Student: The target is the nitrogen fixation protein NifT, from Pseudomonadota: MPEVILRRNAQGTLLCYVAKRDLEAAVVAMEHDAEDRWGGTLSLANGERFFIEPRSSRPALPVTLRANKV

The starting nanobody, numbered sequentially along its chain, is: EVQLVESGGGLVRAGGSLRLSCAASLRVSGSTVFVMGWFRQDPGKEREFVAAIVMSNGVTSYPDSVKGRFTISKDNARNAVYLQMNNLKPEDTAVYYCAVLLVDRDSLEADFYWGQGTQVTVSS

Modelled complex:
Amino acid sequence: MPEVILRRNAQGTLLCYVAKRDLEAAVVAMEHDAEDRWGGTLSLANGERFFIEPRSSRPALPVTLRANKV
Amino acid sequence: EVQLVESGGGLVRAGGSLRLSCAASLRVSGSTVFVMGWFRQDPGKEREFVAAIVMSNGVTSYPDSVKGRFTISKDNARNAVYLQMNNLKPEDTAVYYCAVLLVDRDSLEADFYWGQGTQVTVSS
Repeated sequence: MPEVILRRNAQGTLLCYVAKRDLEAAVVAMEHDAEDRWGGTLSLANGERFFIEPRSSRPALPVTLRANKV
Repeated sequence: EVQLVESGGGLVRAGGSLRLSCAASLRVSGSTVFVMGWFRQDPGKEREFVAAIVMSNGVTSYPDSVKGRFTISKDNARNAVYLQMNNLKPEDTAVYYCAVLLVDRDSLEADFYWGQGTQVTVSS
């Protein structure tokens, strides 16, 4: 079951930890990143992309979410 | 077109250091996230992510296997990145490929471009 942990570092950068790979990479692009719509496709600095179920509000970080590789 | 020129590989004893270099020729639009990085590959295996840096803001990413030993850095004037590899281990032996990742912020389309590879061999 793929899970990721999203967090912001001290500089405000969104980071994605991919537990199965023991790897943390910057999120370089995100499909929905608004107050009223958050999630969808994430693009990571290592070239991987993940889908997070979109939701109607931005969650508090850090957060653990189910993510499907796409 | 994107052209990548990497250098700096070689043979080194375990515990030693090497510095890889890569320069890219490309044009980047304002809607594109420009990432440079390094992957490595043993014959018959998948390429393994080693390091990346976002060229606009310097944010770096590493897997735990190299964290603390490898450092990626950039030179925007030359569109170049460098990988400082310290405390090398025999398991670091591989062909190292420079990579460019371009991600369109609007469509989220991602394009990878690869260098020719440079051999790094760490003897015990």

Where do they meet?

Tutor: Mostly along the target's strands, including the stretch from D22 to M30, plus a loop carrying A45 and N46. Small side chains such as A25, A26, V28 and G47 leave a fairly low, partly nonpolar surface, which the nanobody covers with all three CDRs and some framework. All structures and binding effects here are computed, with nothing measured.

Student: What does S61A+V103I+L108F do to the nanobody?

Tutor: Predicted affinity decreases, and the complex cannot be placed reliably. S61 in CDR2 normally hydrogen-bonds to the backbone of target A26, which alanine's side chain cannot do. In CDR3, V103 rests on target V28, and L108 on target A29, M30, E31 and T41. Reshaping those contacts may also hurt, but no mutation is isolated.

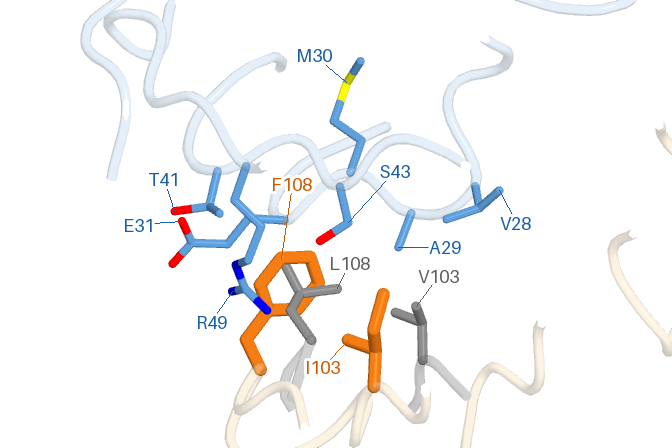
L108F and V103I near target V28, A29, M30, E31 and T41, with old side chains gray, new ones orange and target residues blue. Here and below, any dashes link polar atoms that lie close in one sampled model; the description keeps to bonds found in a majority of the models.

Student: And V54A+V103G?

Tutor: Predicted binding is greatly reduced, with no dependable pose. Both valines face target V28: V54 grazes it from CDR2, while V103 sits against it. Shrinking both probably removes nonpolar cover from that side chain, and glycine may loosen CDR3.

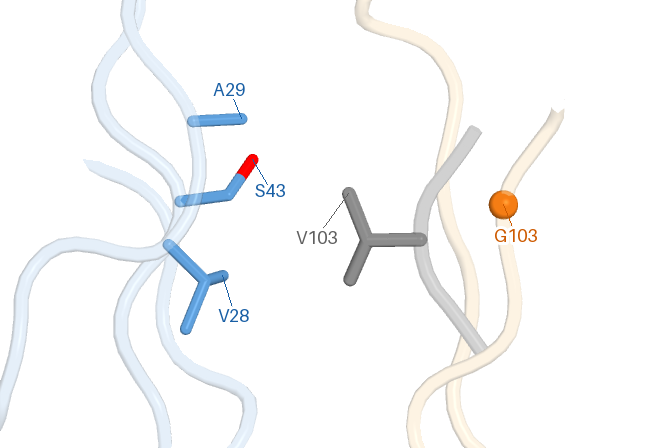
V103G beside target V28, A29 and S43.

Student: What about S61Y+L101R?

Tutor: Predicted affinity decreases sharply, and the binding geometry becomes uncertain. Tyrosine may be too large for serine's place against target A25 and A26. L101, in CDR3, lies against target A45 and G47, which offer arginine no opposite charge. Either could be responsible.

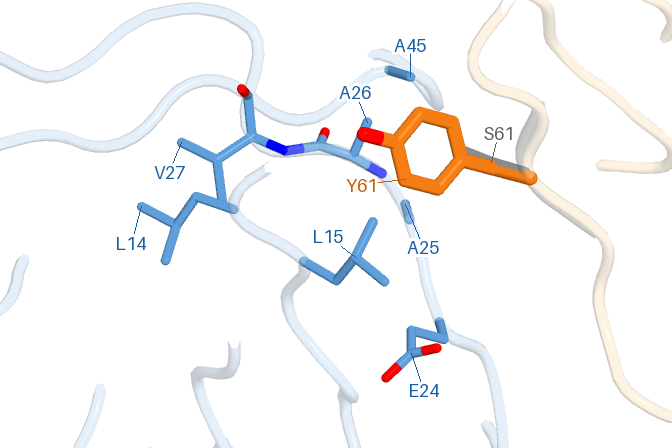
S61Y, laid onto the earlier design's pose, near target E24, A25 and A26.

Student: How does L101I+L108I fare?

Tutor: Predicted binding is reduced, again without a trustworthy pose. Isoleucine is as large and nonpolar as leucine but branches closer to the backbone. Shape may therefore matter where L101 meets target A45, or where L108 meets target M30 and makes a backbone hydrogen bond to target R49.

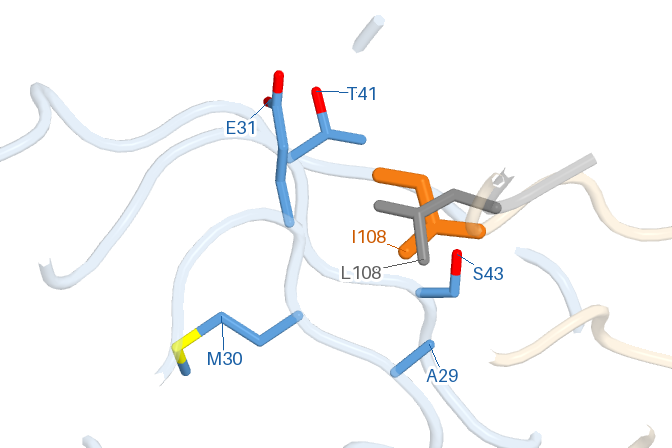
L108I beside target A29, M30, E31 and T41.

Student: What happens with V33F+V59S?

Tutor: There is a large decrease in predicted affinity, and no arrangement is convincing. V33 in CDR1 contacts target V28, where a ring could crowd the interface. V59 in CDR2 leans on target T13, and serine offers less nonpolar surface. The starting sequence remains the best design so far.

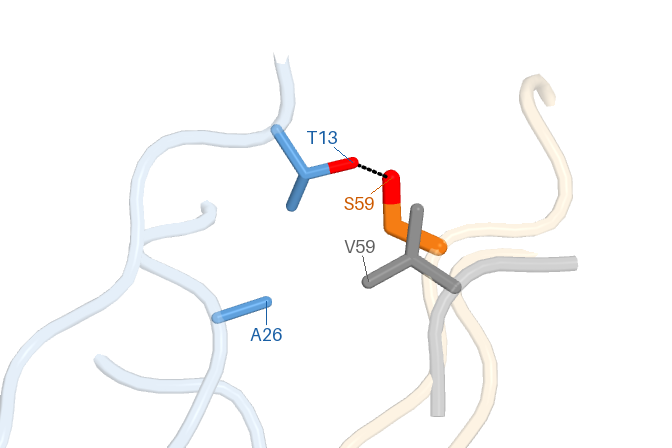
V59S near target T13 and A26.

Student: And V54I+R105L+A110Q?

Tutor: Predicted affinity increases, making this the best design so far. I54 settles against target V28, which valine only brushed. In CDR3, neither R105 nor A110 had a stable contact. Now L105 reaches target A29, while Q110 lies along target R49 and hydrogen-bonds to the backbone of target G47. Longer nonpolar reach and a backbone-facing amide plausibly help, although credit cannot be divided. Meanwhile, binder L101 leaves target G47, and binder L108 leaves target A29 and M30.

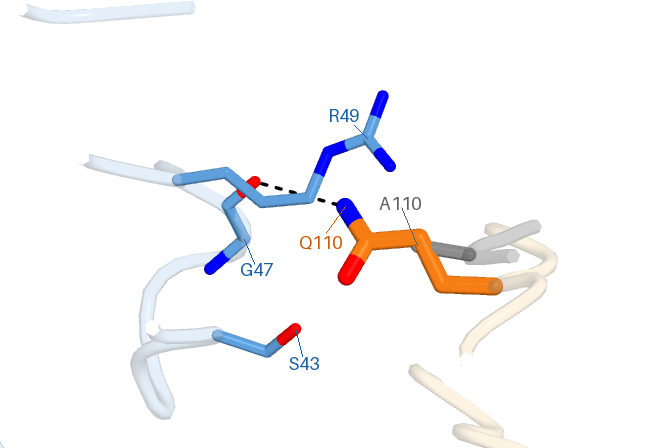
A110Q beside target S43, G47 and R49.

Student: Building on that, what does V59G+L101F do?

Tutor: Predicted binding is reduced. F101 keeps leucine's contact with target A45 and adds target G47, and binder V35 gains target V28. However, G59 only skims target T13, where valine sat firmly. That loss, or glycine's flexibility, may outweigh the additions, though the ring could itself be unfavorable.

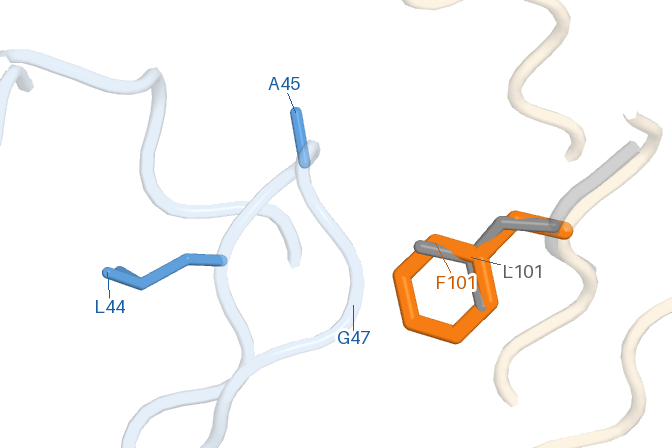
L101F near target L44, A45 and G47.

Student: What about I54V+S61Y+Q110R?

Tutor: Predicted affinity decreases steeply, leaving no reliable pose. The variant shortens the side chain against target V28, puts tyrosine beside target A26 again, and replaces the hydrogen-bonding glutamine with a positive charge next to target R49. Lost contact, crowding and repulsion are all possible.

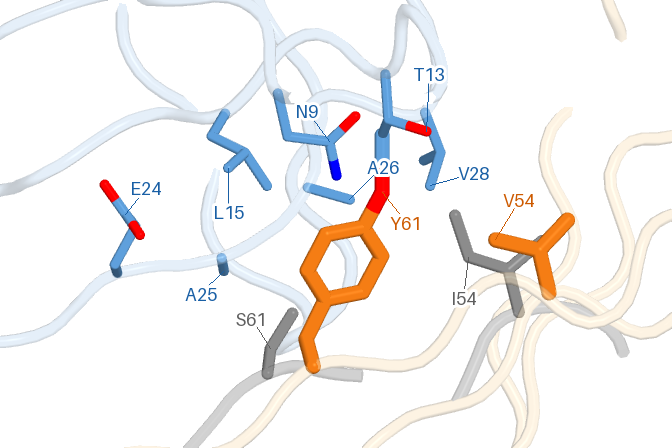
S61Y and I54V near target A25, A26 and V28.

Student: And S31G+E109D?

Tutor: Predicted binding is essentially unchanged, so neither mutation is kept. Position 31 in CDR1 and position 109 in CDR3 make no lasting target contact before or after, which may explain the tolerance. Binder L108 picks up target T41 without evident benefit.

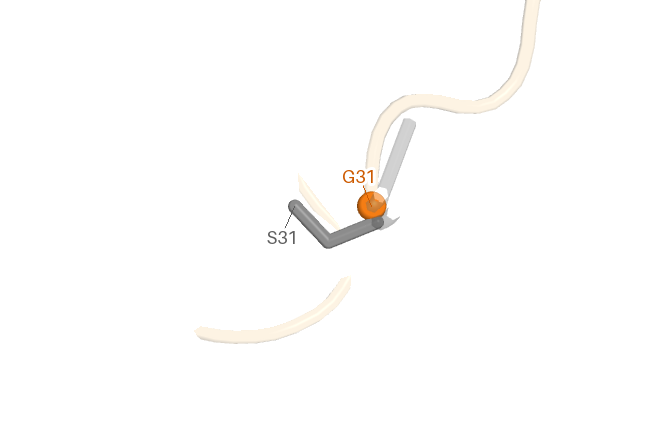
S31G, with no target residue close enough to be drawn.

Student: How does S29P+D104R turn out?

Tutor: Predicted binding is improved, and this becomes the best design so far. The contacts do not explain it: neither position engages the target, old or new, and binder V35 and L105 lose target A45 and A29, respectively. Proline might stiffen CDR1, or the charge reversal in CDR3 might suit the target's acidic residues, but both ideas are conjecture.

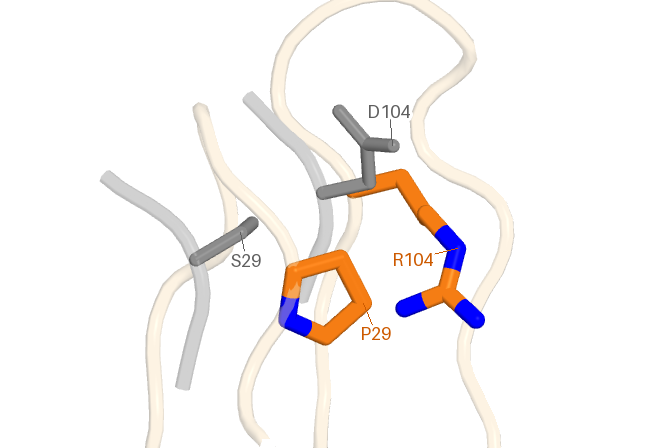
S29P and D104R, with no target residue near enough to show.

Student: What does T60P+S107T do on top of that?

Tutor: Predicted affinity increases, so both are carried forward. Neither position holds a steady target contact before or after, but others shift. Binder V35 regains target A45, binder I54 adds target A26, and binder L108 recovers target M30, while framework P63 leaves target L23. Proline in CDR2 and threonine in CDR3 may act indirectly by shaping their loops.

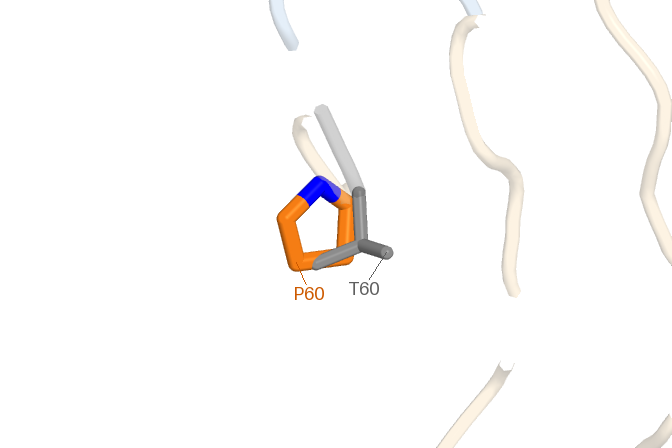
T60P, with no target residue within drawing range.

Student: And V59N+L101F?

Tutor: Predicted binding is strongly reduced, and the pose is unresolved. Polar asparagine replaces the valine against target T13, and phenylalanine replaces the leucine against target A45. Phenylalanine still allowed a pose alongside G59, so asparagine is a suspect, but the intervening mutations blur that comparison.

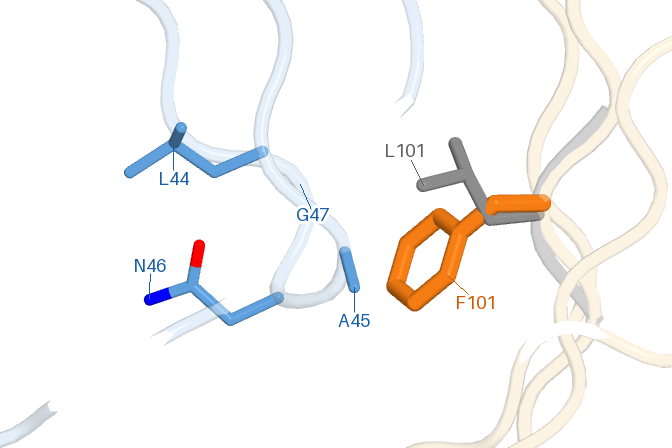
L101F, laid onto the earlier design's pose, near target L44, A45, N46 and G47.

Student: What about V35P+F112Y?

Tutor: Predicted affinity decreases substantially. In CDR1, P35 keeps valine's contact with target A45 and adds target V28. In CDR3, Y112 stays against target G47 and adds a hydrogen bond to its backbone. Yet binder V33, L101 and L108 lose target V28, A45 and M30, respectively. Proline may distort the backbone, or the new hydroxyl may shift the fit; local gains need not improve the whole interface.

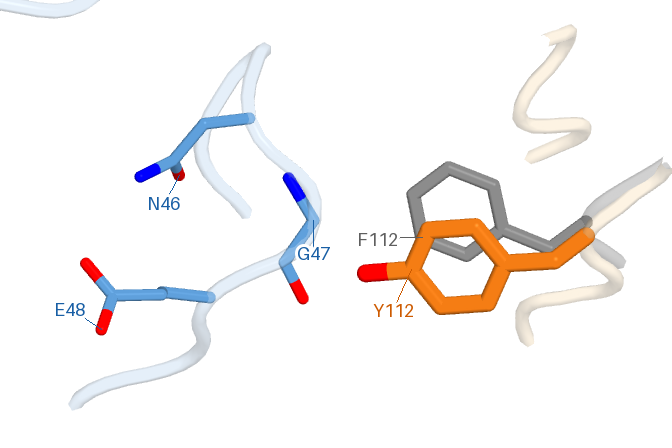
F112Y beside target N46, G47 and E48.

Student: How about I54Y+L108P+F112D?

Tutor: Predicted binding is much reduced, with no credible placement. Tyrosine adds bulk where I54 meets target A26 and V28. Proline constrains CDR3 and removes the leucine spanning target M30, E31 and T41. Aspartate replaces the ring over target G47 with a charge. Their effects cannot be separated.

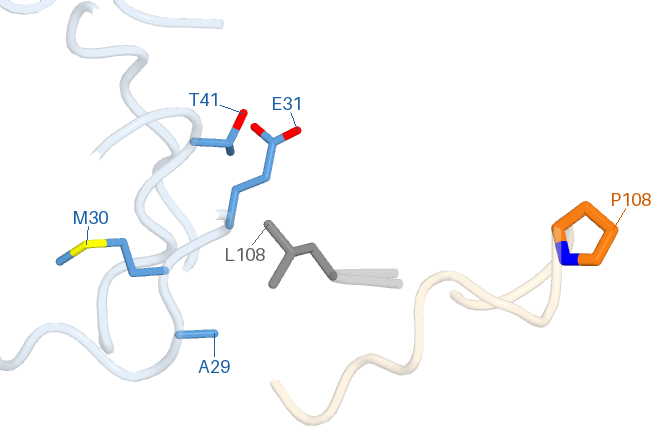
L108P, laid onto the earlier design's pose, near target A29, M30, E31 and T41.

Student: And V103L+F112D?

Tutor: Predicted affinity decreases by a wide margin. L103 still touches target V28, but D112 loses phenylalanine's contact with target G47. Binder I54, L101 and L108 also lose target A26, A45 and M30, respectively, although L108 regains its backbone hydrogen bond to target R49. Glycine's exposed backbone probably suits a flat ring better than a carboxylate, though the larger leucine could contribute too.

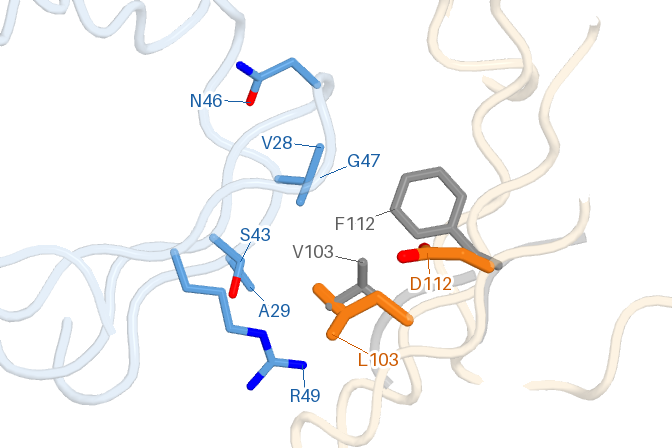
V103L and F112D near target V28, A29, N46 and G47.

Student: What happens with I54E+S61M?

Tutor: Predicted binding is markedly reduced, and no pose can be trusted. Glutamate brings a charge to the nonpolar patch at target A26 and V28. Methionine is longer than serine and lacks its hydroxyl for bonding to the backbone of target A26. Either could unsettle CDR2.

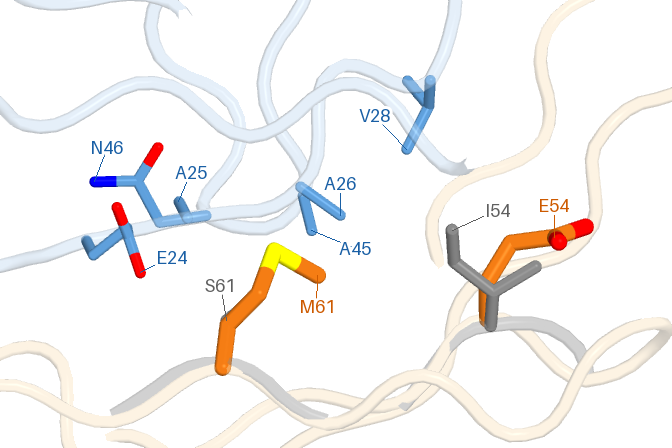
S61M and I54E, laid onto the earlier design's pose, near target A25, A26 and V28.

Student: Which design is best overall?

Tutor: The one carrying S29P+V54I+T60P+D104R+R105L+S107T+A110Q. Its predicted binding is greatly improved over the start, and its interface is confidently modelled: EVQLVESGGGLVRAGGSLRLSCAASLRVPGSTVFVMGWFRQDPGKEREFVAAIIMSNGVPSYPDSVKGRFTISKDNARNAVYLQMNNLKPEDTAVYYCAVLLVRLDTLEQDFYWGQGTQVTVSS

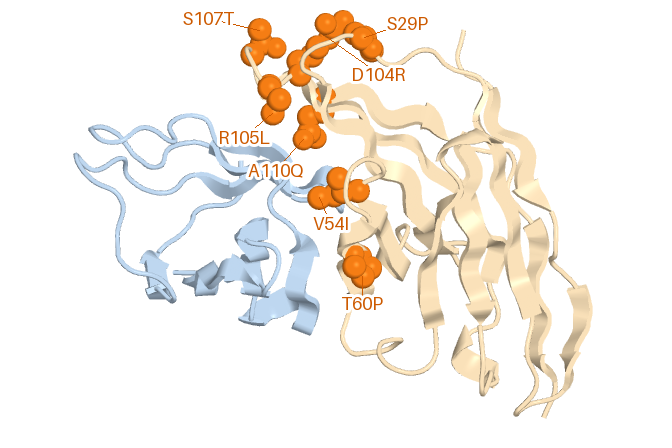
The whole final complex, with the target pale blue, the binder pale orange and side chains that differ from the start as orange spheres.

Student: So what does this target want from a binder?

Tutor: The predictions favor closely fitted nonpolar side chains: binder V33, I54 and V103 around target V28; binder V35, A52 and L101 on target A45; binder V59 on target T13; and binder L108 across target M30, E31 and T41. They favor rings too, with binder F112 over target G47 and framework F39 and F49 against target N46.

The favored polar groups have hydrogen-bond partners: small binder S61 has the backbone of target A26, and binder Q110 has target S43 and the backbone of target G47. Loop mutations away from the interface, including P29 and P60, also accompany predicted gains.

The predictions argue against charges at binder positions 54, 101 and 112, bulk at 33, 54 and 61, shrinking 59 or 103, and proline at 35 or 108. Because mutations always come in groups here, each warning about a single position remains an inference.